# Tuning a nanobody against a spermine/spermidine acetyltransferase

This site on a spermine/spermidine acetyltransferase from Robinsoniella poses a problem of mixed charge. Glutamates and aspartates line its helices, strands and loops, with lysines, arginines and hydrophobic side chains among them. A binder must complement the acids while accommodating their very different neighbours.

Target sequence: MKNNMEKSFNDSKKRTYVQVGENIEYHFEKVTKSNLQDILNLHLPEEQKHFIETPLECLKEAEELNDWQPRGIYYRDQLIGFTMYGEILSEKRVWMDRLLIDHKFQGQGHGKKALSSLIAYLFRKYSCSEIYLSLYPDNQRAFTLYENLGFMLNGELDTKGEQIMVLEKRTWLYNLENENRHYL

Starting nanobody (VHH): QVQLQESGGGLVQAGGSLRLSCAAAGRIDSGYAMGWFRQAPGKEREFVGTMLLISDRTYYADSVKGRFIISRDNAKNTVYLQMNSLKPEDTAVYYCAAGRARGGPPNSAAYWGQGTQVTVSS

All structures and binding effects here are computational predictions rather than laboratory measurements. Residues are numbered sequentially along each chain, not by an antibody scheme. Each candidate carries one or more nanobody substitutions and is compared with the parent, the best design so far.

## R57Y

I'd call R57Y a heavy loser for predicted binding. In the parent, CDR2's Arg57 forms a salt bridge with target Glu57 and a hydrogen bond to the backbone of target Lys49. The tyrosine candidate has no reliable modelled placement, so its contacts are unknown. A neutral ring cannot form that salt bridge, a plausible reason for the loss.

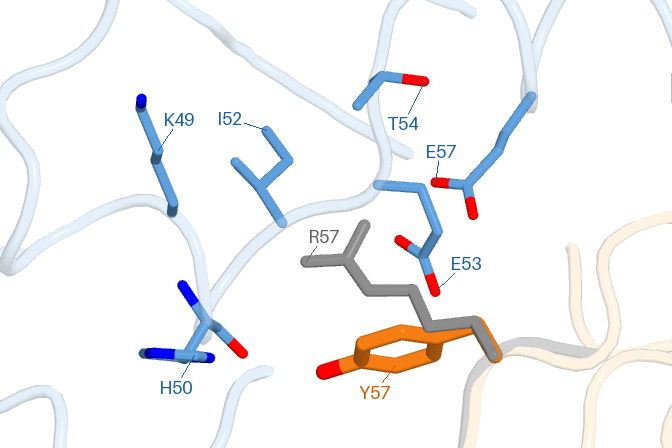
R57Y laid onto the parent's pose near target Lys49, Glu53 and Glu57, with the old side chain gray, the new one orange and target residues blue. Only one of the repeated predictions is pictured each time, with dashes for its possible hydrogen bonds; the text counts only contacts that most of the models share.

## R100K

Let's talk about R100K. It is predicted to hurt binding. Arg100, in CDR3, pairs with target Asp67, lies against target Leu65 and Ile88, and hydrogen-bonds through its backbone to target Thr159. Lysine keeps the charge, yet the complex becomes uncertain. Arginine's longer reach and flat guanidinium group may be what this spot needs.

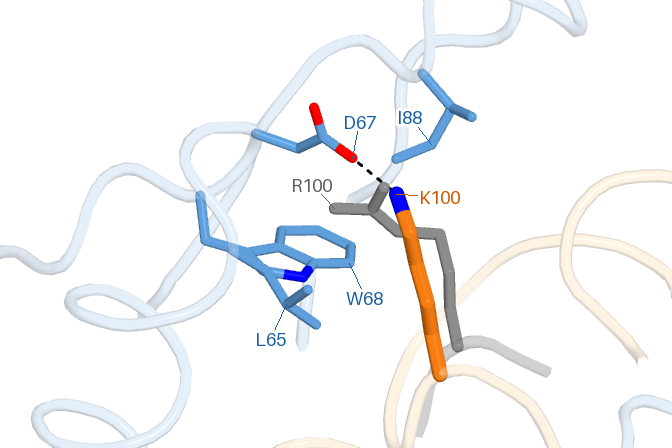
R100K beside target Leu65, Asp67, Trp68 and Ile88.

## R102N

Predicted consequence of R102N: strengthened binding. CDR3's Arg102 forms salt bridges with target Glu53, Glu61 and Asp97, but also sits close to the target's positive Arg98 and Lys160. Asn102 hydrogen-bonds to target Glu61, Arg98 and Lys160 and rests against target Trp68 and Asp97.

A small neutral amide can both donate and accept hydrogen bonds, so it suits neighbours of either charge. Relief from repulsion probably outweighs the lost salt bridges. This candidate becomes the parent.

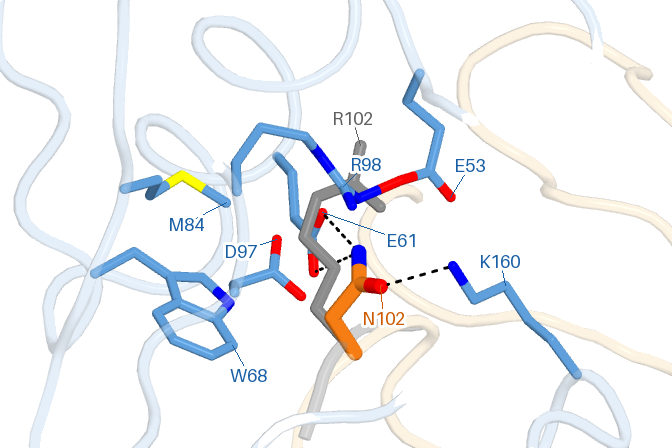
R102N among target Glu53, Glu61, Trp68, Asp97, Arg98 and Lys160.

## R100T

I'd call R100T a major loser in the prediction. Thr100 makes no consistent contact with the target, giving up arginine's hold on target Asp67, Leu65, Ile88 and Thr159. Binder Asn102 also loses its hydrogen bond to target Lys160. Together with the lysine result, this suggests that the position needs arginine's shape as well as its charge.

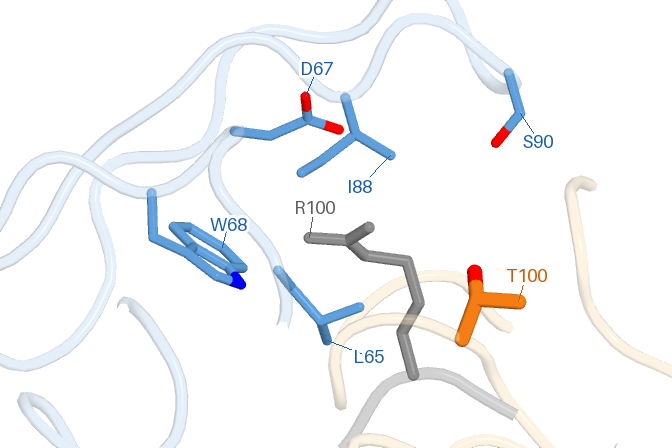
R100T near target Leu65, Asp67, Trp68 and Ile88.

## R57S+G104L

Let's talk about R57S+G104L. The pair is predicted to hurt binding badly, and the candidate settles into no dependable pose. Serine cannot keep the salt bridge to target Glu57, while leucine adds bulk where CDR3's Gly104 hydrogen-bonds through its backbone to target Glu91. Either substitution, or both, could be responsible.

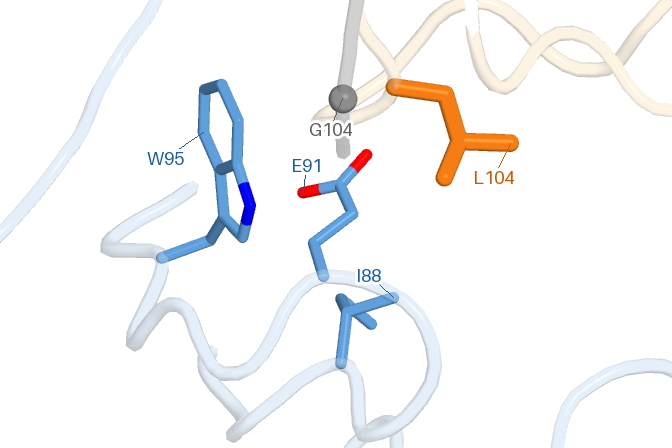
The G104L substitution near target Ile88, Glu91 and Trp95.

## G31F

Predicted consequence of G31F: weakened binding. Gly31, in CDR1, only grazes target Glu61, Glu64 and Leu65. Phe31 presses against target Glu61 and Leu65, but neighbouring binder Ser30 loses contact with target Glu64. More contact does not pay here, perhaps because the loop needs glycine's flexibility or the acidic helix is a poor partner for a hydrophobic group.

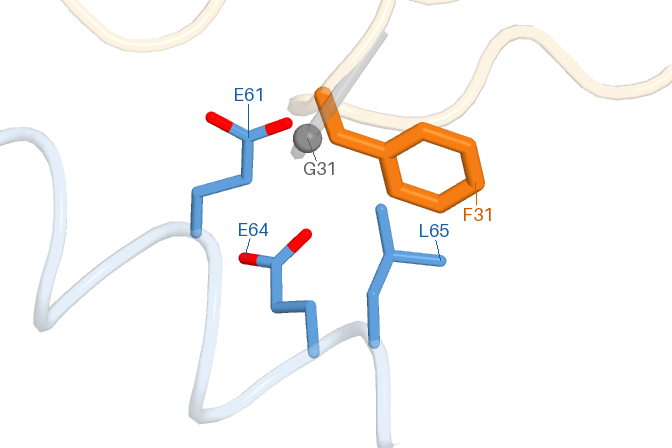
G31F beside target Glu61, Glu64 and Leu65.

## N102F

I'd call N102F a loser for predicted binding. Phe102 leans on target Glu61 and Arg98, but cannot reproduce asparagine's hydrogen bonds to these residues or to target Lys160. New contacts elsewhere, including a backbone hydrogen bond from binder Ala101 to target Lys160, do not compensate. A large nonpolar ring probably sits poorly among so many charges.

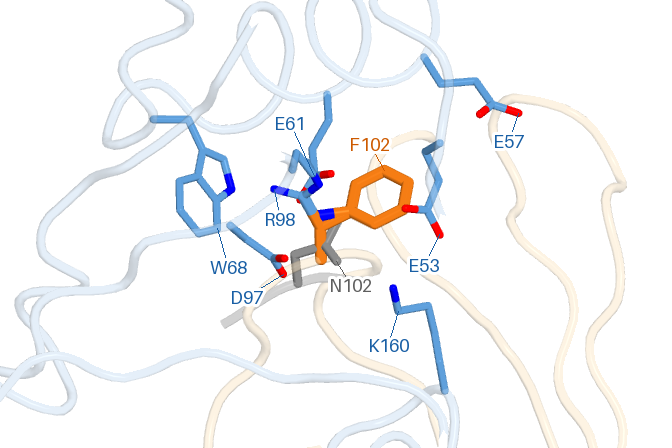
N102F among target Glu53, Glu61, Trp68, Asp97, Arg98 and Lys160.

## G103Y

Let's talk about G103Y. It hurts predicted binding severely. CDR3's Gly103 skims target Trp68, Glu91 and Trp95, which might look like an opening for an aromatic ring. The tyrosine candidate, however, cannot be placed with confidence. The space may be too tight, or the loop may need a backbone shape that glycine adopts most easily.

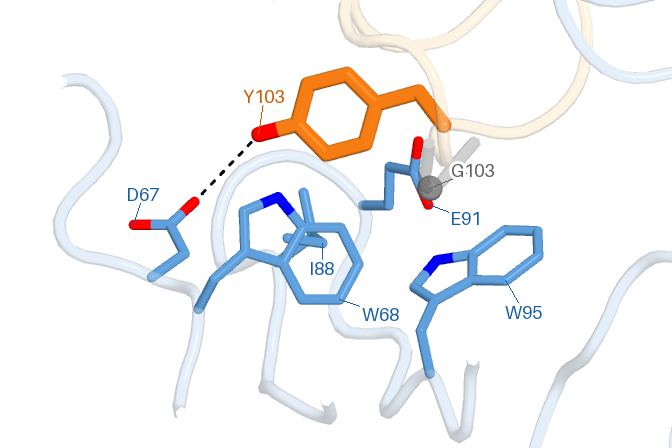
G103Y near target Trp68, Ile88, Glu91 and Trp95.

## G31L

Predicted consequence of G31L: greatly weakened binding. Glycine's light contact with target Glu61, Glu64 and Leu65 gives way to a complex too uncertain to interpret. Both hydrophobic replacements at this position lose ground, though the contacts do not explain why leucine fares worse than the larger phenylalanine.

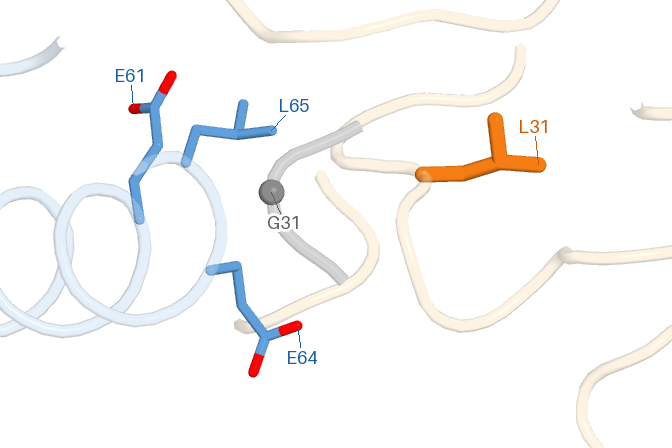
G31L laid onto the parent's pose beside target Glu61, Glu64 and Leu65.

## D29S+P105S

I'd call D29S+P105S a winner for predicted binding. In CDR1, Asp29 touches target Leu65 but brings a negative charge close to target Glu64. Ser29 removes that charge and only brushes both residues. In CDR3, Pro105 simply rests against target Glu156, whereas Ser105 hydrogen-bonds to it and makes a backbone hydrogen bond to target Glu91.

Less repulsion and better hydrogen bonding are both plausible gains, and the credit cannot be divided. Both substitutions enter the new parent, even though binder Asn102 loses its bond to target Arg98.

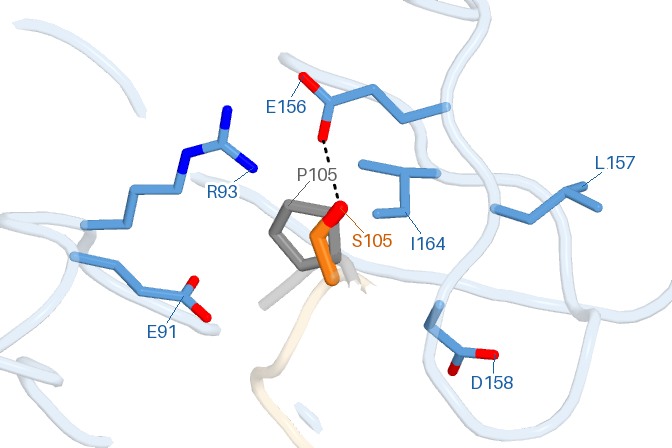
The P105S substitution near target Glu91, Arg93 and Glu156.

## P106I

Let's talk about P106I. It is predicted to help binding. CDR3's Pro106 lies against target Asp158 and Thr159. Ile106 keeps those contacts, adds target Leu157 and forms a backbone-to-backbone hydrogen bond with that leucine.

Unlike proline, isoleucine has a backbone NH to donate, and its branched side chain can cover nonpolar surface. Together these seem to outweigh a lost backbone bond between binder Gly104 and target Thr159. This candidate becomes the parent.

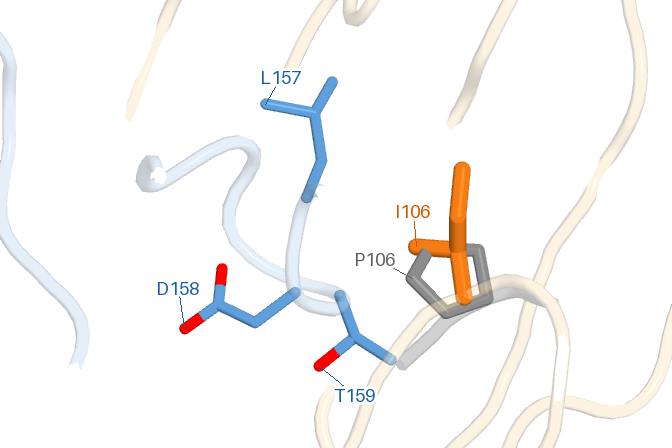
P106I along target Leu157, Asp158 and Thr159.

## R57L+A101L

Predicted consequence of R57L+A101L: weakened binding. Leu57 hardly reaches target Glu57, so the salt bridge disappears, as does binder Ser55's hydrogen bond to that glutamate. In CDR3, Leu101 improves on alanine's faint contacts, meeting target Lys160 and bonding through its backbone to target Thr159. The lost charge fits the earlier results at binder position 57, but Leu101's own effect remains unknown.

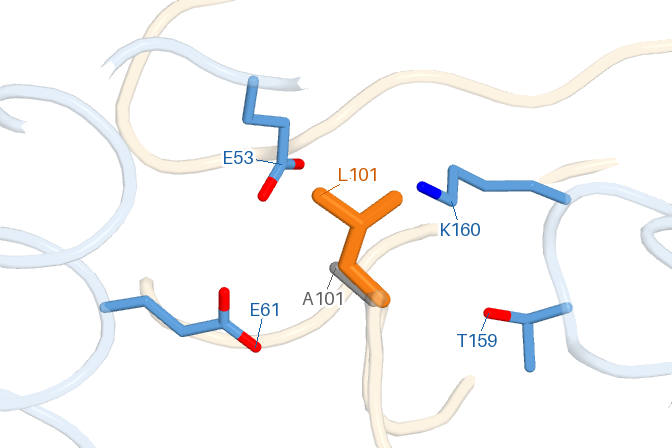
The A101L substitution near target Glu53, Glu61, Thr159 and Lys160.

## G103S+I106P

I'd call G103S+I106P a heavy loser in the prediction. Ser103, like glycine, makes only glancing contacts, including with target Glu91 and Trp95. Restoring proline removes the backbone bond to target Leu157 and most contact with that loop. Binder Asn102 also loses its hydrogen bonds to target Glu53 and Glu61, suggesting a wider shift in CDR3. The earlier comparison at position 106 implicates proline, though serine may contribute.

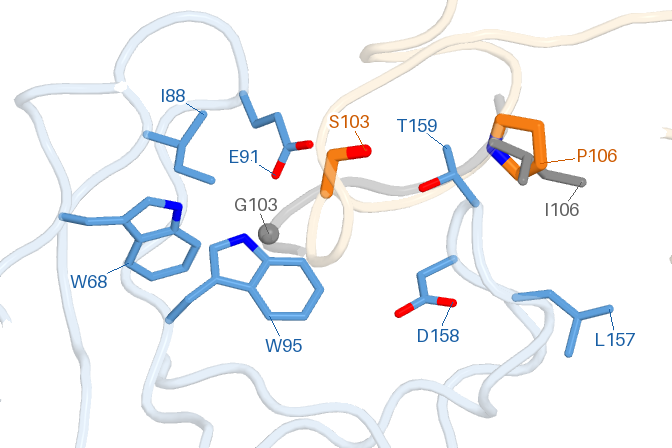
G103S+I106P near target Glu91, Trp95, Leu157, Asp158 and Thr159.

## L52H+S108D

Let's talk about L52H+S108D. The pair leaves predicted binding about the same. CDR2's Leu52 fits against target Glu53 and Lys160, while His52 makes only slight contact. CDR3's Ser108 hydrogen-bonds to target Glu91, while Asp108 brings a like charge near target Glu91 and Glu156. Both look unfavorable, so these contacts do not explain the tie. A new salt bridge from binder Arg27 to target Glu64 may compensate. The parent stays.

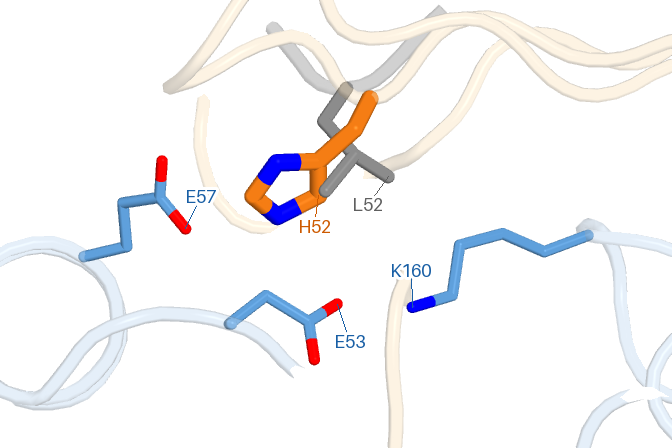
The L52H substitution beside target Glu53, Glu57 and Lys160.

## N102W

Predicted consequence of N102W: weakened binding. In this parent, Asn102 hydrogen-bonds to target Glu53, Glu61 and Lys160. Trp102 exchanges that network for a hydrogen bond to target Asp97 and contact with target Trp68 and Arg98. As with phenylalanine, a bulky ring appears to suit this charged cluster less well than a compact side chain.

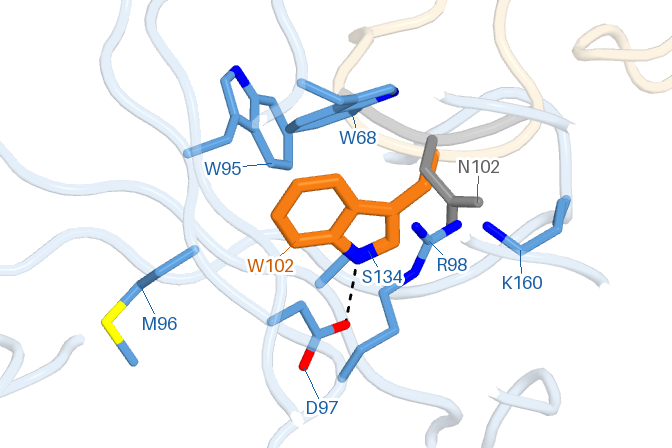
N102W among target Trp68, Trp95, Asp97, Arg98 and Lys160.

## R57K+N102A

I'd call R57K+N102A roughly neutral for predicted binding. Lys57 retains the salt bridge to target Glu57, supporting the idea that positive charge is what matters there. Ala102 gives up asparagine's hydrogen bonds and touches target Trp68. Being small and uncharged may therefore count for more at position 102 than those bonds, although the two substitutions could offset each other. Neither is carried forward.

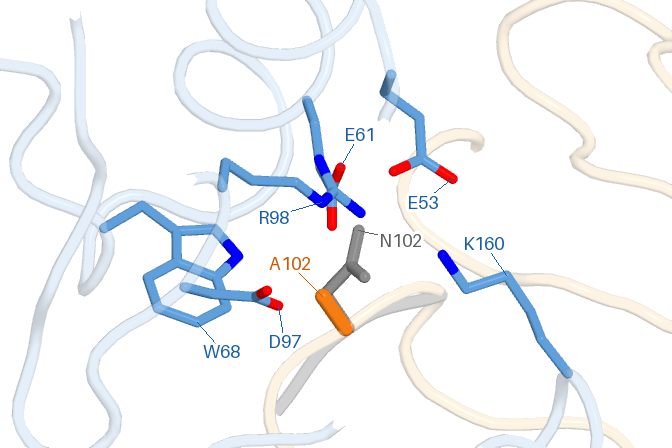
The N102A substitution among target Glu53, Glu61, Trp68, Asp97, Arg98 and Lys160.

## I106H

Let's talk about I106H. It is predicted to hurt binding. His106 keeps the backbone pairing with target Leu157 and adds a side-chain hydrogen bond to that residue's backbone. However, it loses contact with target Asp158, and binder Tyr59 parts from target Lys160. The backbone bond alone seems insufficient, so isoleucine's shape and hydrophobicity probably matter too.

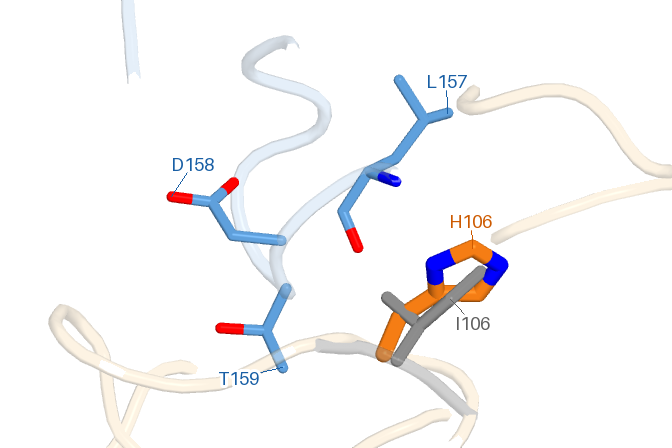
I106H along target Leu157, Asp158 and Thr159.

## G104S

Predicted consequence of G104S: essentially preserved binding. Serine and glycine both make only light contact with target Glu91, Trp95, Ile164 and the loop from Leu157 to Thr159. There appears to be room for a small side chain, but the hydroxyl finds no steady partner. The parent stays.

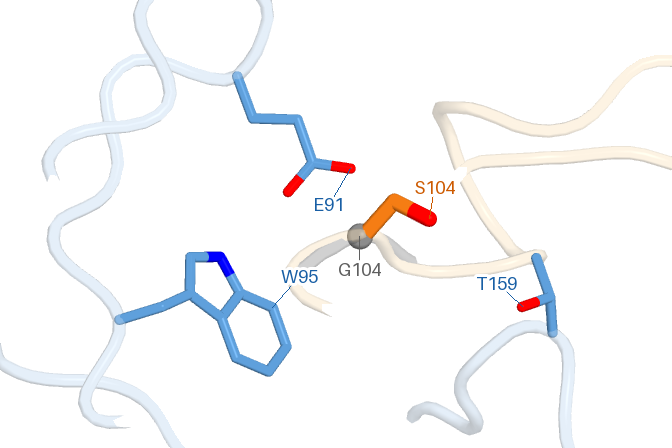
G104S near target Glu91, Trp95 and Thr159.

## The resulting design

The best design overall carries D29S+R102N+P105S+P106I. It is predicted to bind far better than the starting nanobody, with a confidently modelled interface.

Final sequence: QVQLQESGGGLVQAGGSLRLSCAAAGRISSGYAMGWFRQAPGKEREFVGTMLLISDRTYYADSVKGRFIISRDNAKNTVYLQMNSLKPEDTAVYYCAAGRANGGSINSAAYWGQGTQVTVSS

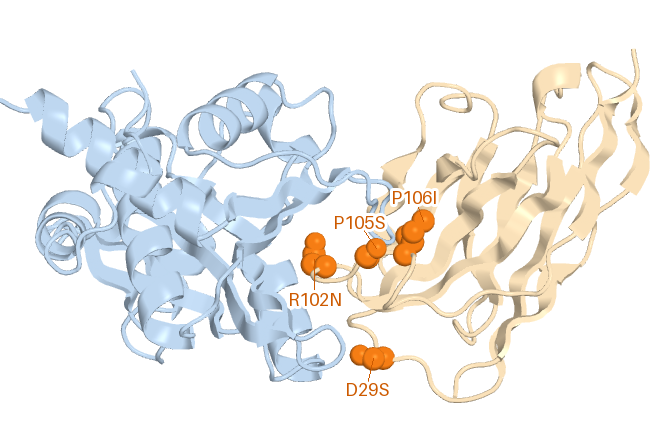
The whole final complex, with the target pale blue, the binder pale orange and the side chains that differ from the start as orange spheres.

## What this target wants from a binder

The predictions favor positive charge at two anchors. Binder position 57 pairs with target Glu57 through arginine, or apparently lysine. Binder position 100 prefers arginine itself, which bridges to target Asp67 while lying against target Leu65 and Ile88.

Where the target's acids mingle with its Arg98 and Lys160, the predictions favor a small, uncharged residue at binder position 102, with asparagine the best supported. Along the target loop from Glu156 to Thr159, they favor hydrogen bonding from binder Ser105, adopted together with Ser29, and the backbone pairing and hydrophobic fit of binder Ile106. Binder Phe47, Thr50, Leu52 and Tyr59 complete the modelled interface around target Lys160.

On the binder, the predictions argue against removing either anchor's charge, placing arginine or large aromatics at 102, using proline or histidine at 106, and replacing Gly31 or Gly103 with bulky residues. They favor matching each side chain to its whole neighbourhood over simply adding salt bridges or contact area.